# Minibinder replacements against a Rhizobiaceae cytochrome c

The target is a cytochrome c from Rhizobiaceae. Its site is a mostly helical surface where small and nonpolar side chains lie among charged ones, and the binder has 63 residues, arranged as three helices and a tail.

Target sequence: MRKFSLALACLLICTGAASADEIEERQALMKRNGDTMKILAPMAKGEAPFDQAAAMEGFEHFVDTANRLPDLFPETSRTGGDTEASPKIWEDQAGFQAQIDAFREDAEAAVAAAPADLASFQTAFGSVAENCGDCHETYRIEKEN

Starting binder: EKSRAERYYELFRAIRRADIHASRAAFLAIKRALGGDEEAFQEFLNLVVDYAMRYSDGDFFLL

Computed backbone of the complex, before any changes:
């Protein structure tokens, strides 16, 4: 009886925290992705020297994001905080999840390629980067001009 | 008067709209088609990267 009560209390805490934590967690993952792009994009454009360690760390961050995102959009998180998630995420769950899957595949391929020179990095990065715009156009609320 | 890079970028996006899993294969095919024209390839890549960066002001909600 006491064992089940302690487990139930843990579940209740997790459940309550999970609804607020899911918006915070997905927004933290998106901020990290943006920070990662600020490092990788200049390398791809020839504005900063290629750094394989930074590239691999960035690709690993993208894989981690793609692995964690699928479960961060429960119905209870459609509104709240300053979320910019579009209602389309819940109206077209299959399409949204397919976009995450495509991003994961490209990010995993980039990690597996382990690009050791600028040309191979540019190929891996260019493949991953298109996912950003494609997903944003459909599943993020556009801010007014 | 679209550049060669801009025409290949439009093709890349059209392929992606048809199959969102085709990014890597399409990118490689376009890189091969632009082979030897490093300036056009860099311009094409810059279009891909700028699209990824521009629309979210560096904050990506769904990456």
């Amino acid at each position: 009886m006491r064992k089940f009560s302690l487990a139930l209390a843990c579940l209740l805490i997790c459940t309550g925290a999970a609804s607020a934590d899911e918006i915070e967690e997905r927004q933290a993952l998106m901020k990290r992705n943006g920070d990662t792009m600020k490092i990788l994009a200049p390398m791809a454009k020839g504005e900063a020297p290629f750094d394989q360690a930074a590239a691999m760390e960035g690709f690993e961050h993208f894989v981690d994001t793609a692995n964690r995102l699928p479960d961060l959009f429960p119905e209870t998180s459609r509104t709240g905080g300053d979320t910019e998630a579009s209602p389309k995420i819940w109206e077209d769950q299959a399409g949204f999840q397919a976009q995450i899957d495509a991003f994961r595949e490209d990010a995993e391929a980039a990690v597996a390629a382990a690009p050791a020179d600028l040309a191979s990095f540019q190929t891996a990065f260019g493949s991953v980067a298109e996912n950003c715009g494609d997903c944003h156009e459909t599943y993020r609320i556009e801010k007014e001009n | 008067e679209k550049s060669r890079a801009e025409r290949y970028y439009e093709l890349f996006r059209a392929i992606r709209r048809a199959d969102i899993h085709a990014s890597r294969a399409a990118f490689l095919a376009i890189k091969r088609a632009l082979g030897g024209d490093e300036e056009a390839f860099q311009e094409f890549l810059n279009l891909v990267v700028d699209y990824a960066m521009r629309y979210s002001d560096g904050d990506f909600f769904l990456l």

Every structure and outcome here is computed, and none is measured in a lab. Each variant is made from, and compared with, the best design so far, called the incumbent. Target residues are labelled as such; all others are the binder's.

## R13K+I20V+L45Q

The R13K+I20V+L45Q replacements are predicted to compromise affinity. In helix 1, K13 keeps a salt bridge to target E130 but trades target E137 for D134. The shorter V20 loses target A98 and Q99, and R16 loses its bridge to target D106. A new hydrogen bond from Q45 to the backbone of target Q122 apparently does not compensate.

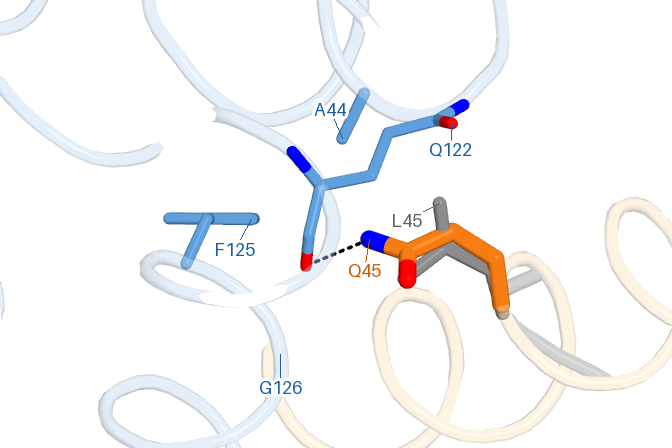
L45Q beside target A44, Q122, F125 and G126, with the old side chain gray, the new one orange and target residues blue. The close-ups each come from a single predicted structure, whose polar contacts are dashed; the discussion ignores those that don't recur across predictions.

## F27Y+Q42H

The F27Y+Q42H variant is expected to bind less tightly than the incumbent. Y27 in helix 2 adds a hydrogen bond to the backbone of target Q122, but H42 in helix 3 gives up glutamine's bonds to target A44 and Q122. K31 also loses its bond to target T123, so a disturbed polar network may be the cost.

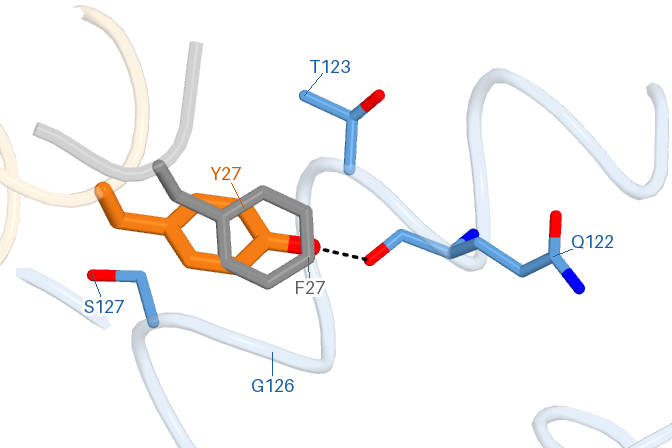
F27Y with target Q122, T123, G126 and S127.

## A52F+F61I

Modelled engagement of the target wanes with A52F+F61I. F52 in helix 3 leaves target A129 for M37 and C132, while nearby M53 and Y55 lose packing, perhaps crowded by the ring. In the tail, I61 touches target M30 as phenylalanine does.

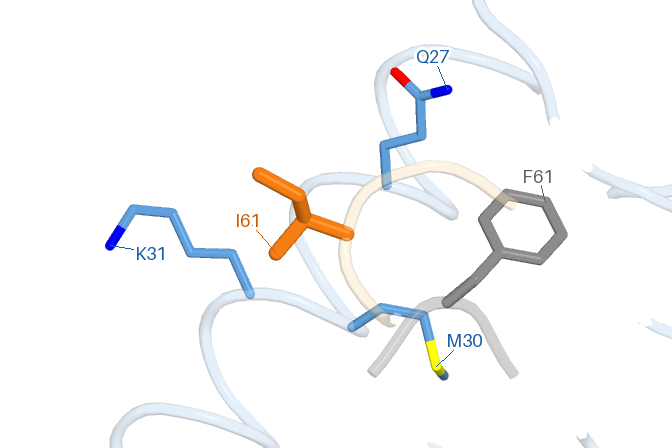
F61I with target Q27, M30 and K31, the old binder laid onto the new pose.

## F27M+V49I+L63F

The F27M+V49I+L63F replacements boost predicted affinity, and this variant becomes the incumbent. At the tail's end, L63 only grazes target M30, whereas F63 settles among target M30, F73, A85, I89, F96, H136, Y139 and R140, its backbone hydrogen-bonding to target R26 and T83.

This largely nonpolar, aromatic pocket suits a phenyl ring, although the variant does not separate the three replacements. I49 in helix 3 adds packing against target A44, and M27 retains the contacts with target T123 and G126.

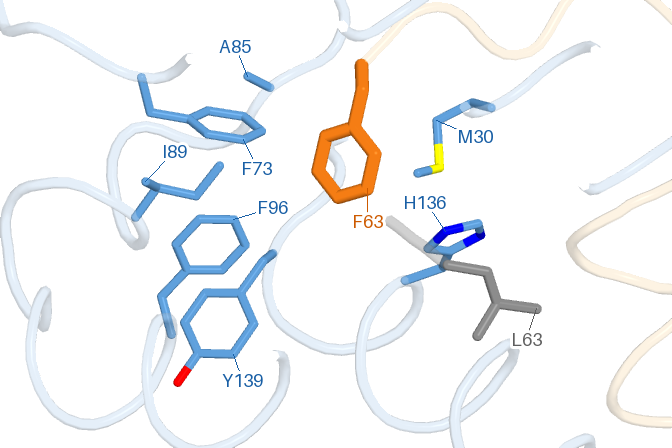
L63F with target M30, F73, I89, F96, H136 and Y139, the old binder laid onto the new pose.

## I20Y+I49L+F63Q

The I20Y+I49L+F63Q variant is expected to bind far less tightly than the incumbent. Polar Q63 leaves the pocket and touches only target E84, which plausibly explains much of the drop. L49 also loses target A41 and A44, while Y20 exchanges target A102 for Q99.

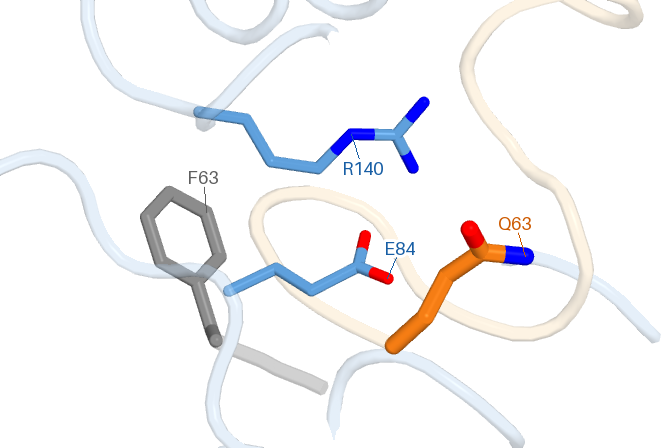
F63Q with target E84 and R140, the old binder laid onto the new pose.

## L45W+Y51V

Predicted engagement falls sharply with L45W+Y51V. In the incumbent's helix 3, L45 rests against target Q122, and Y51 hydrogen-bonds to target D134, E137 and the G133 backbone. Valine's side chain cannot make such bonds, and tryptophan may be too bulky. The variant cannot be placed reliably on the target, so its new contacts are unknown.

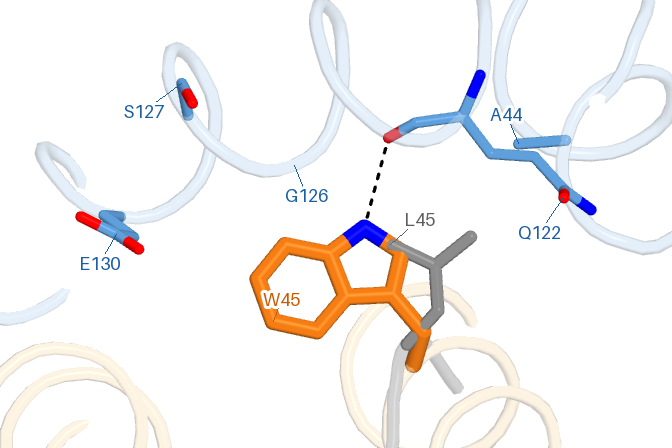
L45W with target A44, Q122, G126, S127 and E130.

## R16F+I20P+F60S

The R16F+I20P+F60S replacements leave predicted affinity about the same and are not carried forward. F16 still lies against target E130 and N131 but lacks arginine's salt bridges to target D106 and D134. New bridges from R13 and R17 may compensate. In the loops, P20 keeps target A102, and the S60 backbone bonds to target R140.

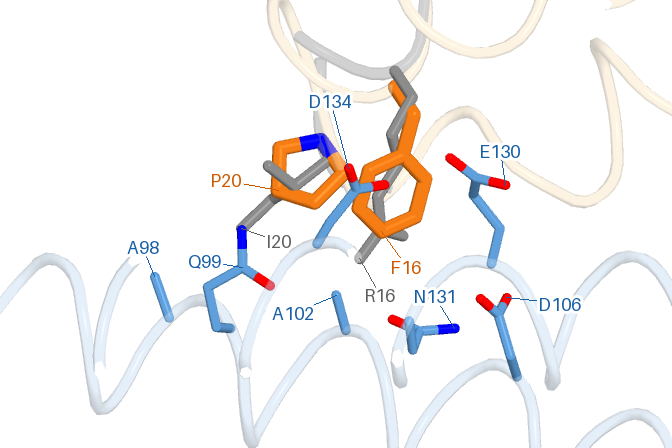
R16F and I20P with target A102, D106, E130, N131 and D134.

## D50E+A52I

The D50E+A52I variant is predicted to bind less tightly than the incumbent. E50 keeps its charge yet loses the salt bridge to target K45. I52 reaches target C132 as well as A129, but V48 and I49 each lose packing, suggesting that extra bulk unsettles helix 3.

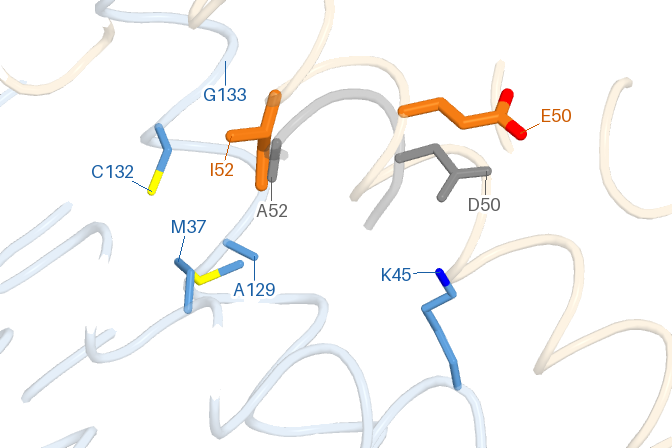
A52I and D50E with target M37, K45, A129 and C132.

## R13N+F61L+F63L

Computed engagement weakens with R13N+F61L+F63L. Neutral N13 loses the bridges to target E130 and E137, and L61 keeps only target K31. L63 stays in the pocket with its backbone bonds intact but no longer reaches target I89, F96, H136 or Y139, so leucine seems only a partial substitute for the ring.

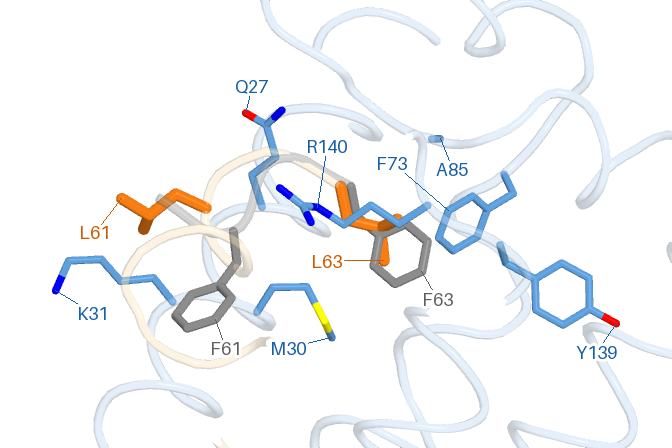
F63L and F61L with target M30, K31, F73, A85, Y139 and R140.

## Y9F+D50P+Y51I

The Y9F+D50P+Y51I replacements severely compromise predicted affinity. I51 loses tyrosine's hydrogen bonds and only brushes target G133 and E137. P50 removes the bridge to target K45 and, lacking a backbone NH, may distort helix 3. Position 9 has little contact before or after.

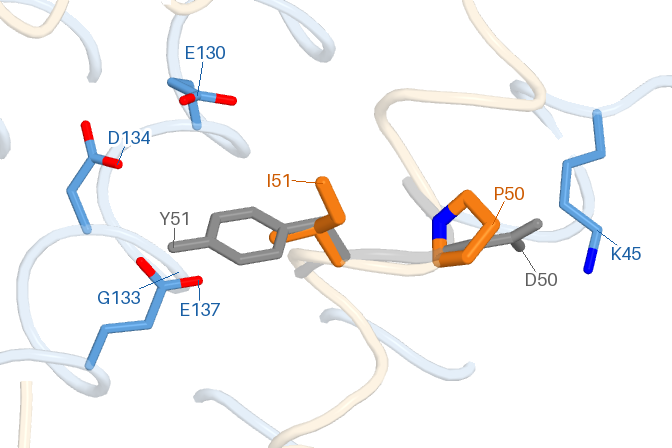
Y51I and D50P with target K45, E130, G133, D134 and E137.

## R24W+M27N+F41Y

The R24W+M27N+F41Y variant is expected to bind about as well as the incumbent, which stays. W24 in helix 2 spreads over target D106, A109, A110 and their neighbors, where arginine makes scant contact. N27 swaps packing for hydrogen bonds to target T123 and S127, and position 41 remains peripheral. I49 and M53 lose target A41, possibly offsetting the gains.

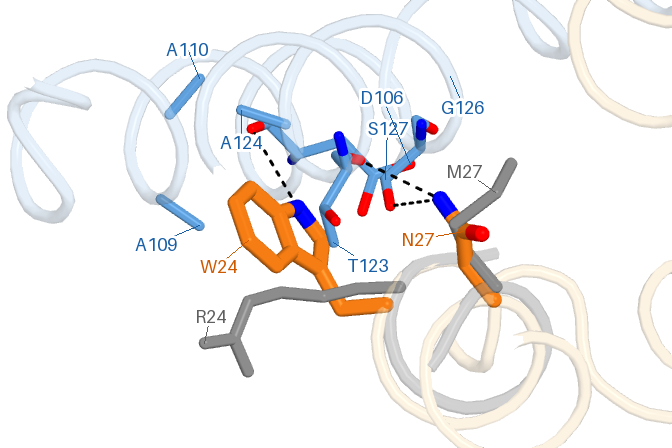
R24W and M27N with target D106, A109, A110, T123 and S127.

## R16T+H21L+V48H

Modelled engagement wanes with R16T+H21L+V48H. T16 contacts only target E130, and L21 loses histidine's hydrogen bond to target E105. H48 bonds to the backbone of target G126, but Y51 loses its contact with target E130 and its bond to G133. Since the variant carrying F16 holds level, losing arginine may not be the whole explanation.

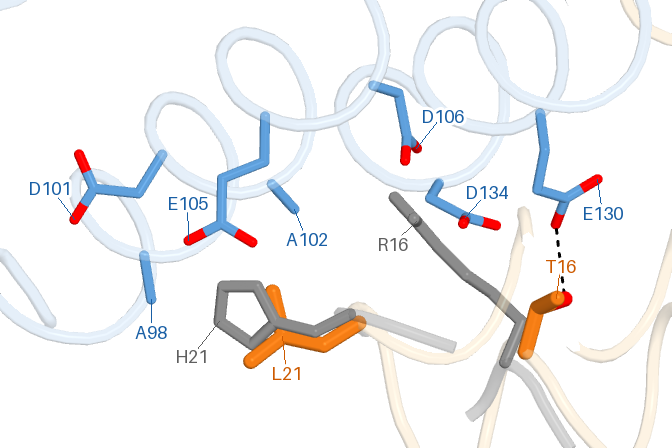
R16T and H21L with target A102, E105, D106, E130 and D134.

## R24Y+M27F+F63R

The R24Y+M27F+F63R replacements are predicted to cut affinity sharply. R63 abandons the pocket for target Q27, D82 and E84, probably because its charge is costly to bury. Its salt bridge to target D82 and the packing of Y24 against target A109, T123 and S127 do not rescue the variant. F27 touches the same residues as methionine.

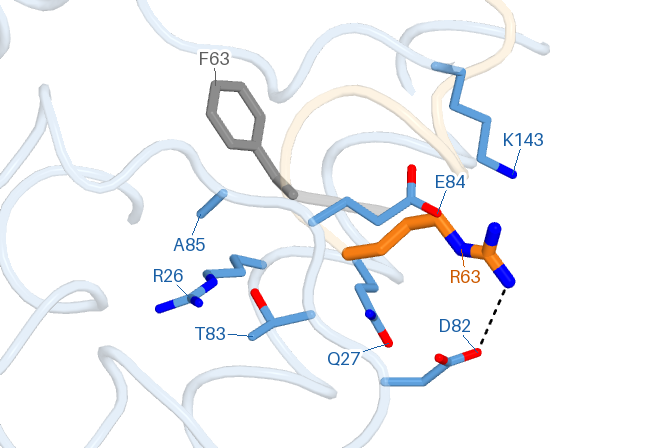
F63R with target Q27, D82, T83 and E84.

## R16M+F41Y

The R16M+F41Y variant is expected to bind about as tightly as the incumbent and is not kept. M16 retains only packing against target E130, while Y41 gains a hydrogen bond to target T123. R13 picks up target D134 and S23 picks up target D106, so other residues may be covering for the missing arginine.

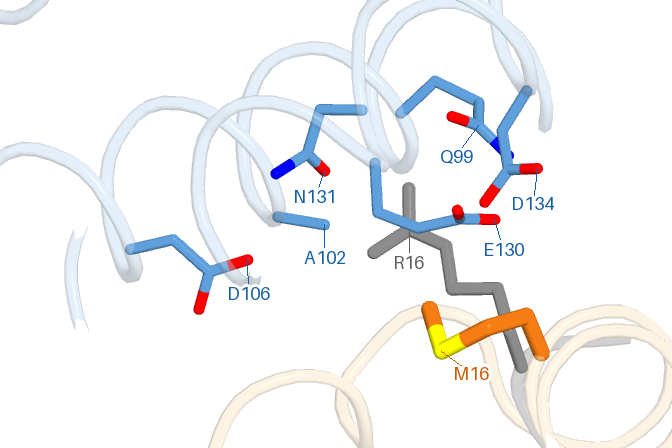
R16M with target D106, E130, N131 and D134.

## I20D+R24K+F63Q

Predicted engagement drops steeply with I20D+R24K+F63Q. Q63 lies along the target loop at T83, E84 and A85, away from the aromatic pocket residues. D20 trades nonpolar packing for a hydrogen bond to target Q99, and K24 stays as marginal as arginine. The vacated pocket is again the likeliest cause.

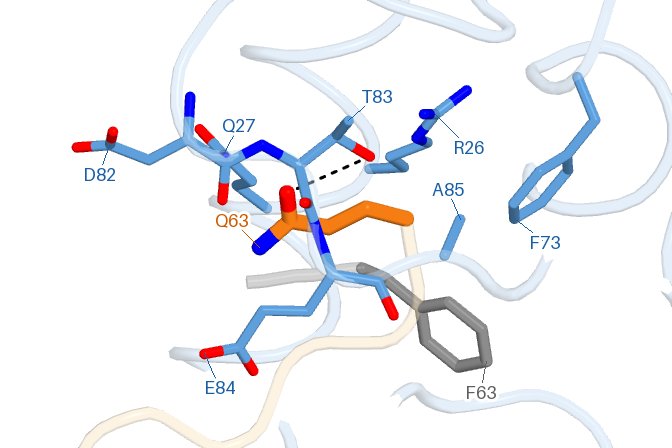
F63Q with target F73, T83, E84 and A85.

## Y51R+L62K

The Y51R+L62K replacements boost predicted affinity, and both pass into the new incumbent. R51 preserves tyrosine's bond to the backbone of target G133 and forms salt bridges with target E130, D134 and E137. In the tail, K62 keeps leucine's backbone pairing with target E84 and adds a bridge to target D82. Both put positive charge beside acidic groups, though their separate shares are unknown.

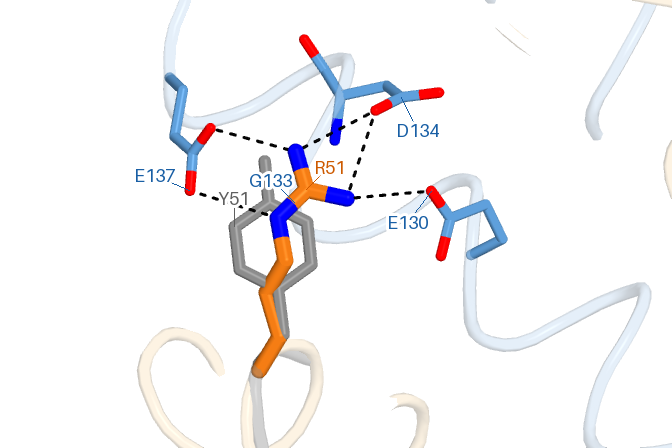
Y51R with target E130, G133, D134 and E137.

## N46T+A52L+F63E

The N46T+A52L+F63E variant is predicted to bind far less tightly than the incumbent. Charged E63 loses the pocket and its backbone bonds, hardly reaching even target E84. L52 shifts from target A129 to M37, T46 draws back from target K45, and Q42 loses its hydrogen bonds, so both the tail and helix 3 may contribute.

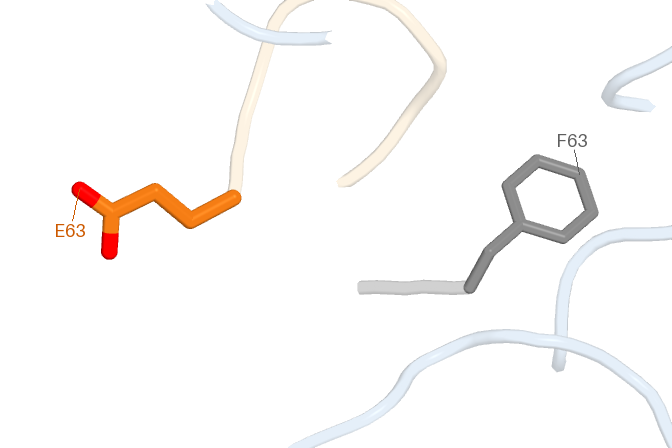
F63E, with the old binder laid onto the new pose.

## R51H+D57S

Computed engagement declines with R51H+D57S. Shorter and mostly uncharged, H51 offers hydrogen bonds to target E130 and E137 in place of arginine's salt bridges. S57 in the tail loses aspartate's bridge to target K38. Either loss of charge pairing could account for the result.

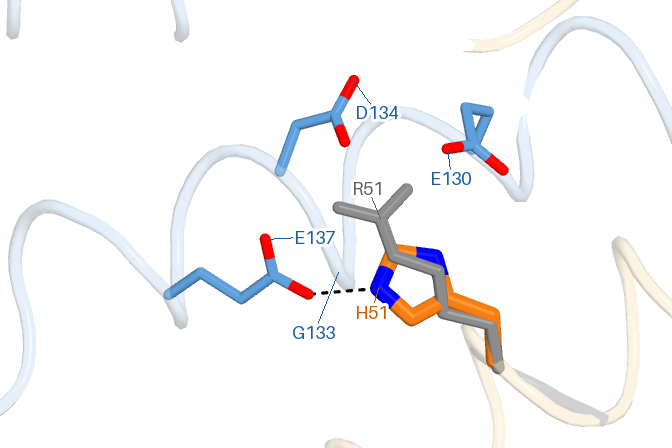
R51H with target E130, G133, D134 and E137.

## F27M+V49I+Y51R+L62K+F63 from L63F

The best design overall carries F27M+V49I+Y51R+L62K+L63F. It is predicted to bind far better than the starting binder, and its interface is modelled with confidence.

Final binder: EKSRAERYYELFRAIRRADIHASRAAMLAIKRALGGDEEAFQEFLNLVIDRAMRYSDGDFFKF

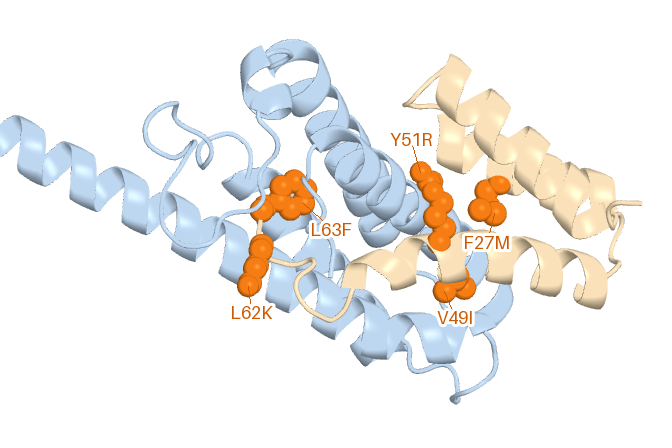
The final complex, with the target pale blue, the binder pale orange and side chains that differ from the start as orange spheres.

## What this target wants

The predictions favor phenylalanine at position 63, filling the pocket around target M30, F73, I89 and Y139. They also favor arginine at 51, facing target E130, D134 and E137, together with lysine at 62 beside target D82. Helix 3 is best modelled with nonpolar I49, small A52, and D50 paired with target K45, followed in the tail by D57 paired with target K38. Positions 16, 24, 27 and 41 accept some quite different side chains.

The predictions argue most strongly against polar or charged residues at 63 and valine or isoleucine at 51. Larger residues at 52 and changes at 50 also appear only in variants that fare worse. Because every variant combines replacements, these preferences are inferred from recurring patterns and contacts.